Engineer: The target is a Fur family transcriptional regulator from a Flammeovirgaceae bacterium.

Target sequence: MSSANKVTKANIKKLLRTRNLKATELRLVLLKIISSFNKAVSYQEIQNSLIKFDRVTLYRTLNTFVERGILHKIILEDHQNFYALCSMECTVDKHQCQHIHFQCNQCKEVLCLESREPIELDISNHFVDDIEITASGLCQDCHN

Starting minibinder: PPSFRREARMILISILVLVEEGKLTEEEVRKKLIEVYERLPEKYRDKFEKYFEEGFDLEEILEEFLN

Co-folded model of the target and the binder:
């Protein structure tokens, strides 16, 4: 996943097209916002930043992005929904897309992290579609 | 504080995209920028007031809040 300064409007339009979605203004706004951060973005933060869109339309659009594999949804104990871009590396095989979600106990920010070494599960005679890993602690900013 | 910078950045991105799509008037942009301005710490207000007085470039304003 690129940093915020590498995600362009053209790249967003291409992403939408490959998922059979028209580039509506709300879809462009949402993807530009979410791609501009290295951290997961909460539903409330997105809602508070929008200018012209109602809650129902926002909720439906986010759900469509999750269904189409553009975003993944992170549900935490405090009932907050967070959204993050699915990595481009999560292309053909879901069990090789390891999403480690870390919530800081102090600032409550949610990070999508990669482990230094891949985490592998060898489960005989079962087909693993998805692996989700959550962790908590202090992020670098709060630890220092 | 990090939460203000993050919220301001999200609002500015929303404005920028809608302006590029021809979906906001200058008056609507100005209203939203005033809402951001009213929440700014004092040390940022002089830079923001300059943009109201001389005209503004949304990309330039966004650069102020990226770092």
């Amino acid at each position: 996943m690129s940093s915020a300064n590498k995600v362009t409007k053209a790249n967003i339009k291409k992403l939408l097209r490959t998922r059979n979605l028209k580039a509506t203004e709300l879809r462009l706004v949402l993807l530009k916002i979410i791609s501009s951060f290295n951290k997961a973005v909460s539903y409330q933060e997105i809602q508070n930043s929008l200018i012209k869109f109602d809650r129902v339309t926002l909720y439906r659009t986010l759900n469509t992005f999750v269904e189409r594999g553009i975003l993944h949804k992170i549900i935490l104990e405090d009932h907050q929904n967070f959204y993050a871009l699915c990595s481009m590396e999560c292309t053909v095989d879901k069990h090789q897309c390891q999403h480690i979600h870390f919530q800081c106990n102090q600032c409550k920010e949610v990070l999508c992290l990669e482990s230094r070494e891949p985490i592998e599960l060898d489960i005989s005679n079962h087909f693993v579609d998805d692996i989700e890993i959550t962790a908590s602690g202090l992020c670098q900013d709060c630890h220092n | 504080p990090p939460s203000f910078r993050r919220e301001a950045r999200m609002i500015l991105i929303s404005i920028l995209v809608l302006v590029e799509e021809g979906k906001l008037t200058e008056e609507e942009v100005r209203k939203k920028l005033i809402e951001v301005y009213e929440r700014l710490p004092e040390k940022y207000r002089d830079k923001f007031e300059k943009y109201f007085e001389e005209g503004f470039d949304l990309e330039e304003i966004l650069e102020e809040f990226l770092n």

Analyst: Every structure and effect on binding here is computed, not measured.

Engineer: What do E7Y and S14Q do in the binder's first helix?

Analyst: Predicted affinity is higher, making this the working design. Glu7 had no stable contact, whereas Tyr7 rests on target Ser49. Ser14 hydrogen-bonded to the Ser49 backbone; the longer Gln14 also bonds to the target's Ile51 backbone and packs against Val29, Leu50 and Ile51, although binder Leu18 loses Ile51. That reach plausibly helps, but this mutant cannot divide the credit.

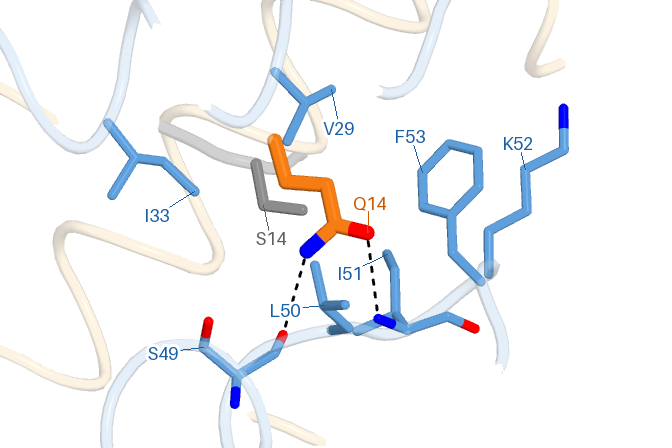
S14Q near target Val29, Ser49, Leu50 and Ile51, with the old side chain gray, the new one orange and target residues blue. Each close-up shows one of several predicted models, with close polar atoms joined by dashes; a bond that most other predictions lack is treated as absent in the text.

Engineer: And R9S, I11V and I15F, along the same helix?

Analyst: The prediction is essentially unchanged, so none is kept. Ser9 still touches target Phe37 but lacks Arg9's hydrogen bond to the Ser36 backbone. Val11 meets target Ser49 as Ile11 did, and Phe15 firms up a marginal contact with Ile51. Small gains and losses may cancel.

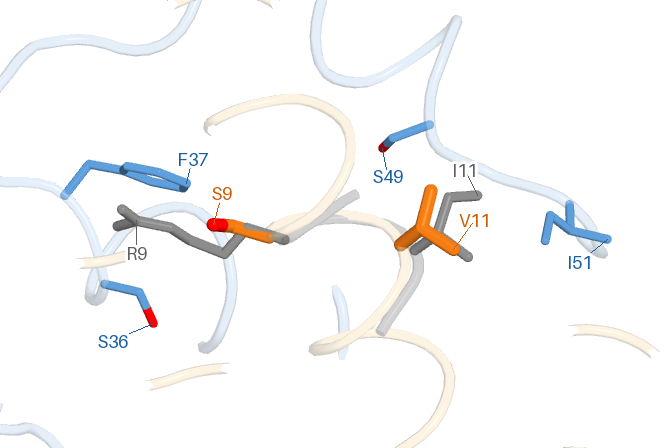
R9S and I11V with target Ser36, Phe37, Ser49 and Ile51.

Engineer: What about R9F alone?

Analyst: It comes out far behind in the prediction. Phe9 lies against target Ser36 and Phe37, without arginine's hydrogen bond. Serine lacked that bond too, so the likelier problem is a bulky, rigid ring fitting poorly here.

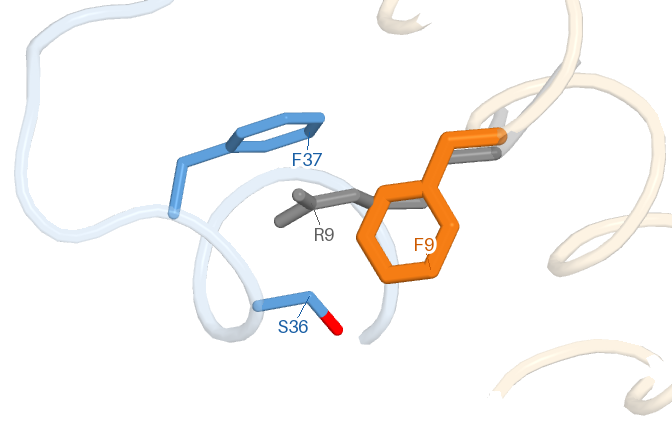
R9F beside target Ser36 and Phe37.

Engineer: How do R9I, V17I and E63K fare?

Analyst: They come out ahead in the prediction, and all are carried forward. Ile9 keeps target Phe37 while giving up the Ser36 bond. Ile17 meets target Leu28, Val29 and Lys32 as valine did, perhaps filling that largely greasy patch better. Position 63, in the fourth helix, has no stable contact either way. Binder Ile11 gains target Ile51, and binder Glu21 now touches the like-charged target Glu25. Which mutation helps is unresolved.

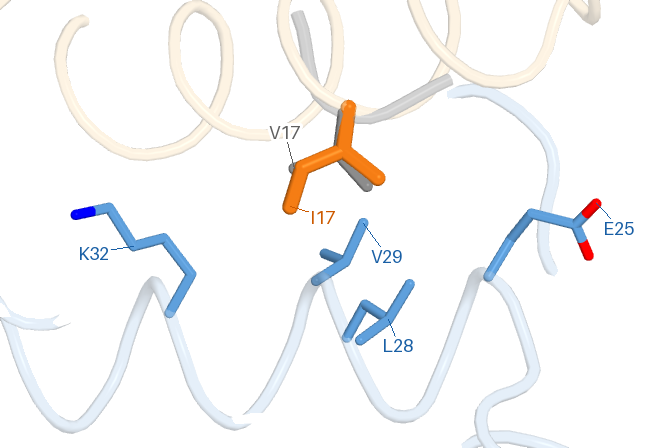
V17I among target Glu25, Leu28, Val29 and Lys32.

Engineer: What happens with M10L, I11V and Q14S?

Analyst: Predicted affinity is much lower, and no reliable binding arrangement emerges. In the working design, Met10 touches target Ile33, Phe37, Glu45 and Ser49, Ile11 touches Ser49 and Ile51, and Gln14 bonds to both of those. Shortening all three probably undermines the middle of the interface.

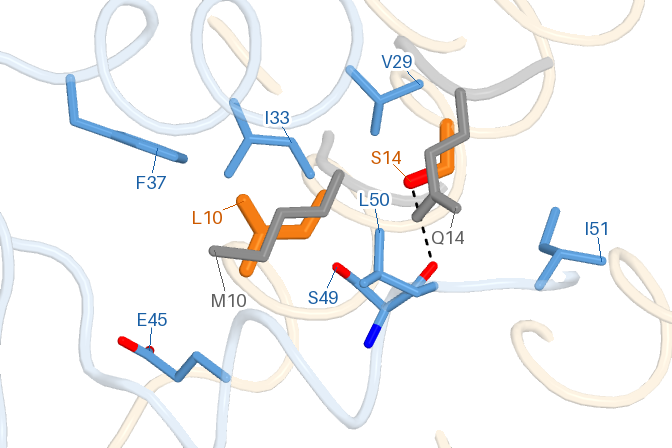
M10L and Q14S with target Val29, Ile33, Phe37, Glu45, Ser49 and Ile51.

Engineer: And Q14S by itself?

Analyst: This falls behind in the prediction, though less severely. Ser14 retains the bond to the target's Ser49 backbone and touches Ile51, but loses the other hydrogen bonds and the packing on Val29 and Leu50. Binder Tyr7 also leaves Ser49, and new contacts from binder Met10, Ile15 and Leu18 do not compensate. Glutamine's reach evidently matters, and M10L or I11V probably deepened the previous loss.

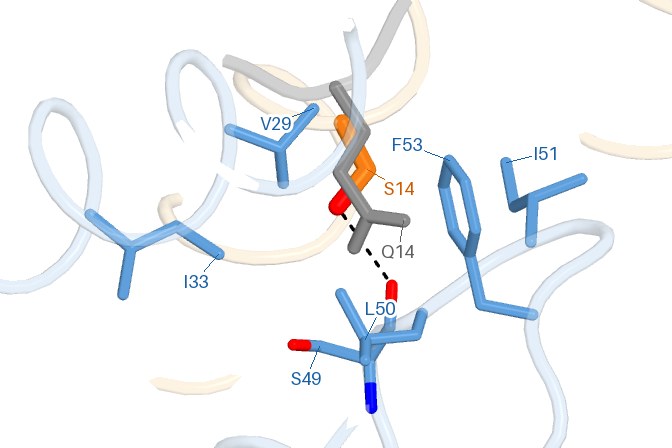
Q14S near target Val29, Ser49, Leu50 and Ile51.

Engineer: Where do R6Y, M10L and L66Q leave us?

Analyst: Far behind in the prediction, with the binder's placement uncertain. Tyrosine cannot reproduce Arg6's salt bridge to target Glu45, and branched leucine may not fit where flexible Met10 lies between target Ile33 and Phe37. Leu66, in the fourth helix, only grazed target Ser36. M10L is a recurring suspect, but is not isolated.

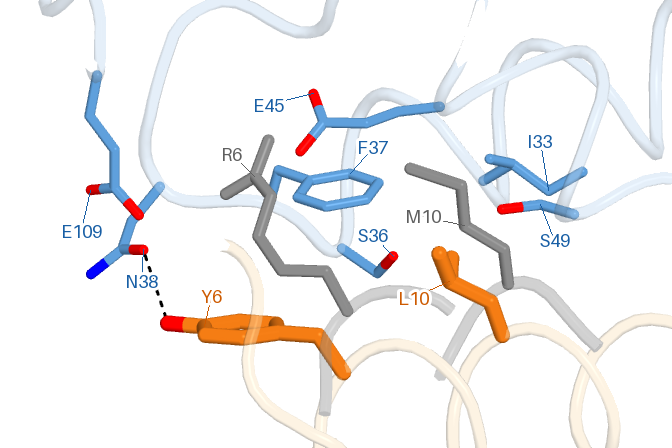
M10L and R6Y with target Ile33, Phe37, Glu45, Ser49 and Glu109.

Engineer: What does K23A do in the loop after the first helix?

Analyst: Predicted affinity holds about level, and Lys23 stays. The lysine lay against target Glu25 and bonded through its backbone to Lys52; alanine only brushes both. Meanwhile binder Leu18 gains target Val29, and binder Glu21's like-charge pairing with Glu25 disappears. Either those offset the loss or the lysine adds little.

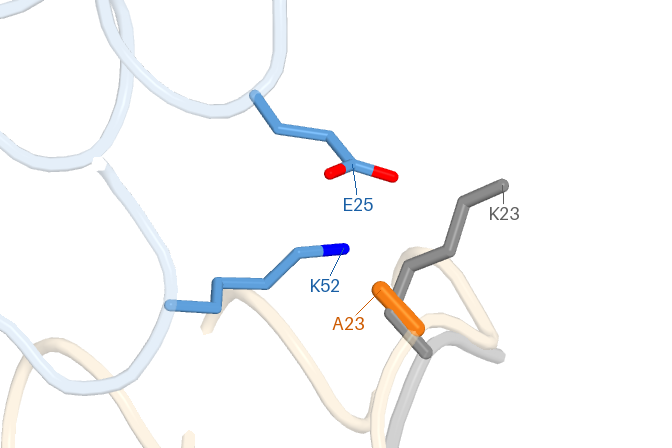
K23A beside target Glu25 and Lys52.

Engineer: And E28Q, in the second helix?

Analyst: There is no real predicted change, so it is not adopted. Glu28 hardly reached target Lys52, and Gln28 has no lasting contact, suggesting this charge matters little. Binder Lys23's backbone bond to Lys52 goes, as does the unfavorable pairing of binder Glu21 with target Glu25.

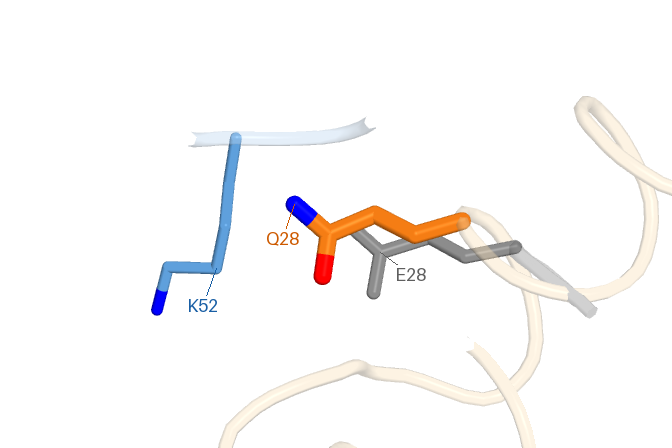
E28Q near target Lys52.

Engineer: How about L24V, back in the loop?

Analyst: The mutant has lower predicted affinity. Leu24 leans on target Lys52, whose long side chain offers a nonpolar stretch. Val24 makes no stable contact, presumably because it is too short.

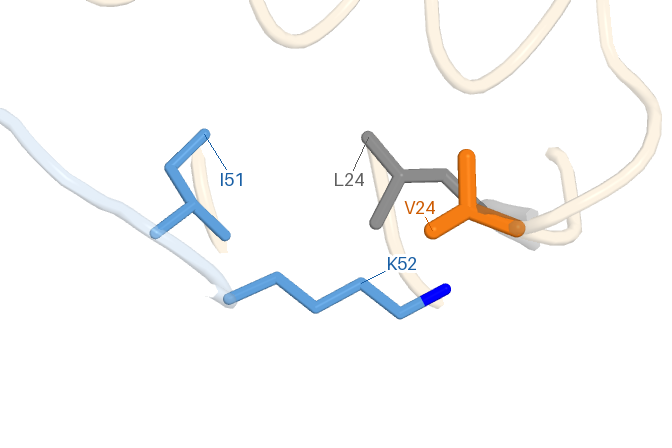
L24V beside target Ile51 and Lys52.

Engineer: What comes of I9V, Q14N and E28W?

Analyst: A large drop in predicted affinity, with no trustworthy model of the complex. Valine offers target Phe37 less surface than Ile9, and tryptophan adds bulk near target Lys52. Asparagine keeps Gln14's amide but may be too short to bridge target Ser49 and Ile51. That fits the Q14S result, though the blame could be shared.

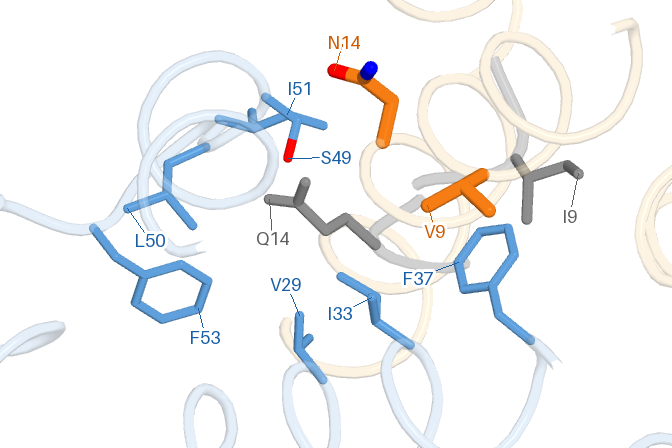
Q14N and I9V laid onto the working design's pose, with target Val29, Phe37, Ser49 and Ile51.

Engineer: And M10Q with L24I?

Analyst: The pair lands well behind in the prediction, without a dependable pose. Glutamine would bring a polar amide to Met10's spot against hydrophobic target Ile33 and Phe37. Isoleucine branches early, like valine, and might miss Leu24's contact with target Lys52. Either could hurt.

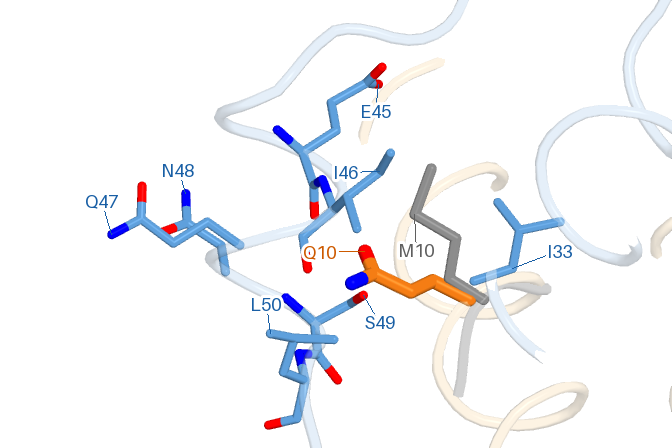
M10Q laid onto the working design's pose, near target Ile33, Glu45 and Ser49.

Engineer: What about P2V, near the binder's N-terminus, with I11F?

Analyst: Predicted affinity goes down. Val2 skims target Glu45, where proline had no stable contact. Phe11 keeps target Ile51 but loses Ser49. Farther along, binder Glu21 leaves target Glu25 and binder Lys23 loses its bond to Lys52. The ring may shift the helix, although I11F is not tested alone.

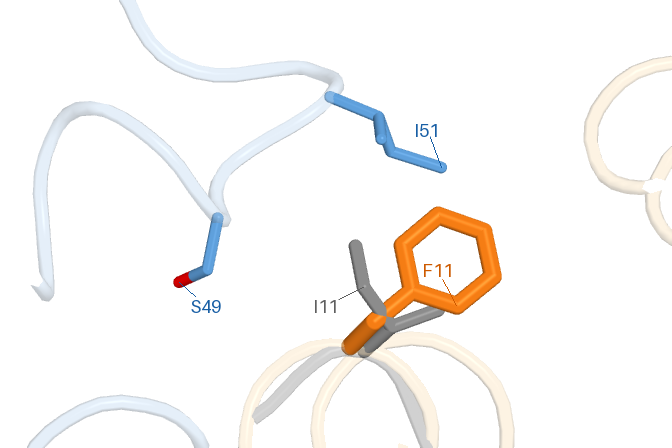
I11F with target Ser49 and Ile51.

Engineer: How does R6N with E28W turn out?

Analyst: Much lower in predicted affinity, and the binder has no convincing placement. Short, neutral asparagine cannot replace Arg6's salt bridge to target Glu45 and offers Phe37 less to pack against. Glu28 scarcely touched the target, but Trp28 appeared in another large drop, so it may contribute.

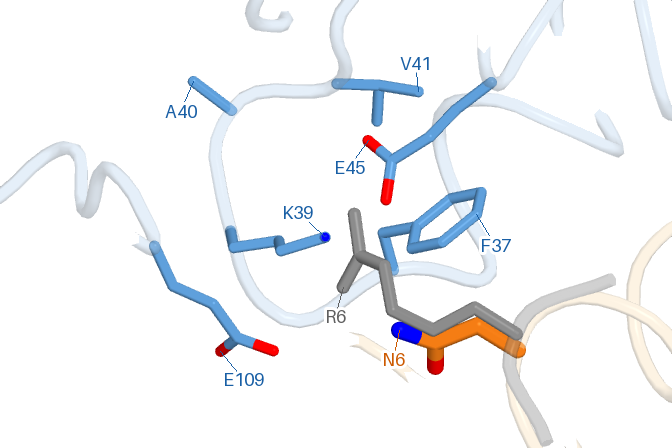
R6N near target Phe37, Val41, Glu45 and Glu109.

Engineer: And P2F on its own?

Analyst: It comes out ahead in the prediction and joins the working design. Neither Pro2 nor Phe2 holds a stable target contact, but neighboring Pro1 now rests on target Cys107 and Lys108. The effect seems indirect, perhaps through a repositioned N-terminus.

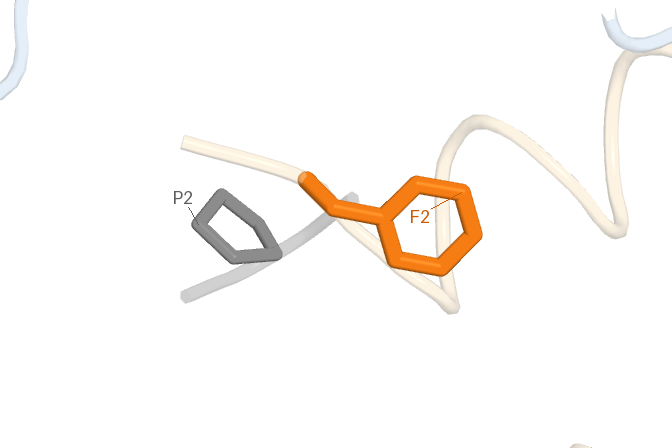
P2F, with the old binder laid onto the new pose and no target residue close enough to draw.

Engineer: What do M10W, Q14W and I17W do?

Analyst: Predicted affinity falls sharply, leaving no credible pose. Met10, Gln14 and Ile17 line one helix face, against target Ile33, Val29, Leu28 and their neighbors. Tryptophans probably overcrowd that surface, and they remove the glutamine amide that bonds to target Ser49 and Ile51.

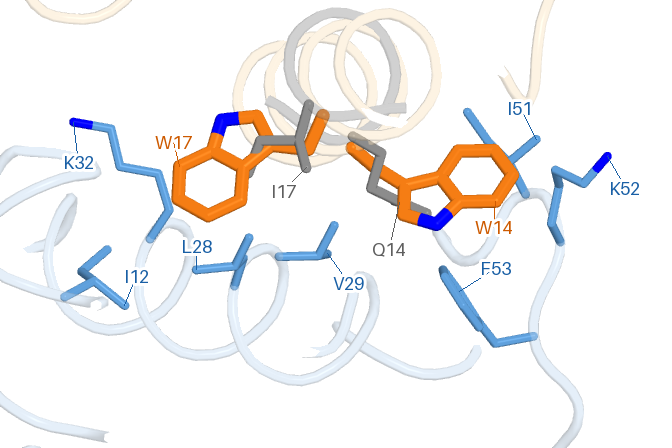
I17W and Q14W laid onto the working design's pose, near target Leu28, Val29, Lys32 and Ile51.

Engineer: And K32D with E42Q, in the second and third helices?

Analyst: This mutant comes out behind in the prediction. Binder Lys32 packed against target Ile51, which the short aspartate hardly reaches, and binder Glu20 loses target Lys9. Position 42 has no stable contact before or after, making K32D the likelier cause.

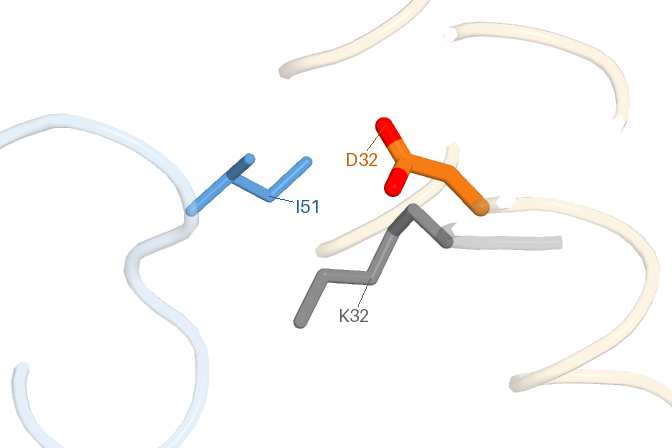
K32D beside target Ile51.

Engineer: Which design is best overall?

Analyst: The working design carrying P2F, E7Y, R9I, S14Q, V17I and E63K. Its predicted affinity is far higher than the starting design's, and its interface is modelled with confidence.

Final sequence: PFSFRRYAIMILIQILILVEEGKLTEEEVRKKLIEVYERLPEKYRDKFEKYFEEGFDLEEILKEFLN

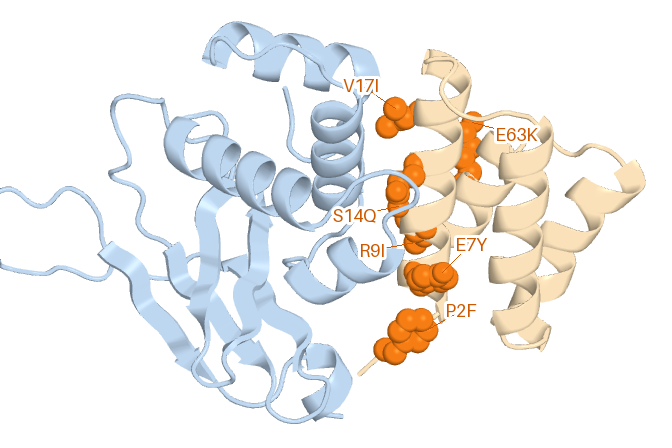
The final complex, with the target pale blue, the binder pale orange and side chains that differ from the start as orange spheres.

Engineer: So what does this target want from a binder?

Analyst: The predictions favor a helix laying moderately sized nonpolar side chains along target Leu28, Val29, Ile33, Phe37 and Ile51: binder Met10 and isoleucines at 9, 11, 13 and 17. The clearest support is for Gln14, long enough to hydrogen-bond to target Ser49 and Ile51. Binder Arg6 supplies positive charge for target Glu45 and Glu109, while binder Glu20 and Glu21 pair with target Lys9. Keeping Arg6 and Met10 is favored, though neither was changed alone.

At the edges, the predictions favor binder Leu24 reaching target Lys52, binder Lys32 reaching target Ile51, and phenylalanine at position 2. Binder positions 23 and 28 tolerate alanine and glutamine, respectively. They argue against shortening positions 14 or 24, placing phenylalanine at 9 and, less certainly, crowding positions 10, 11, 14 and 17 with aromatic rings.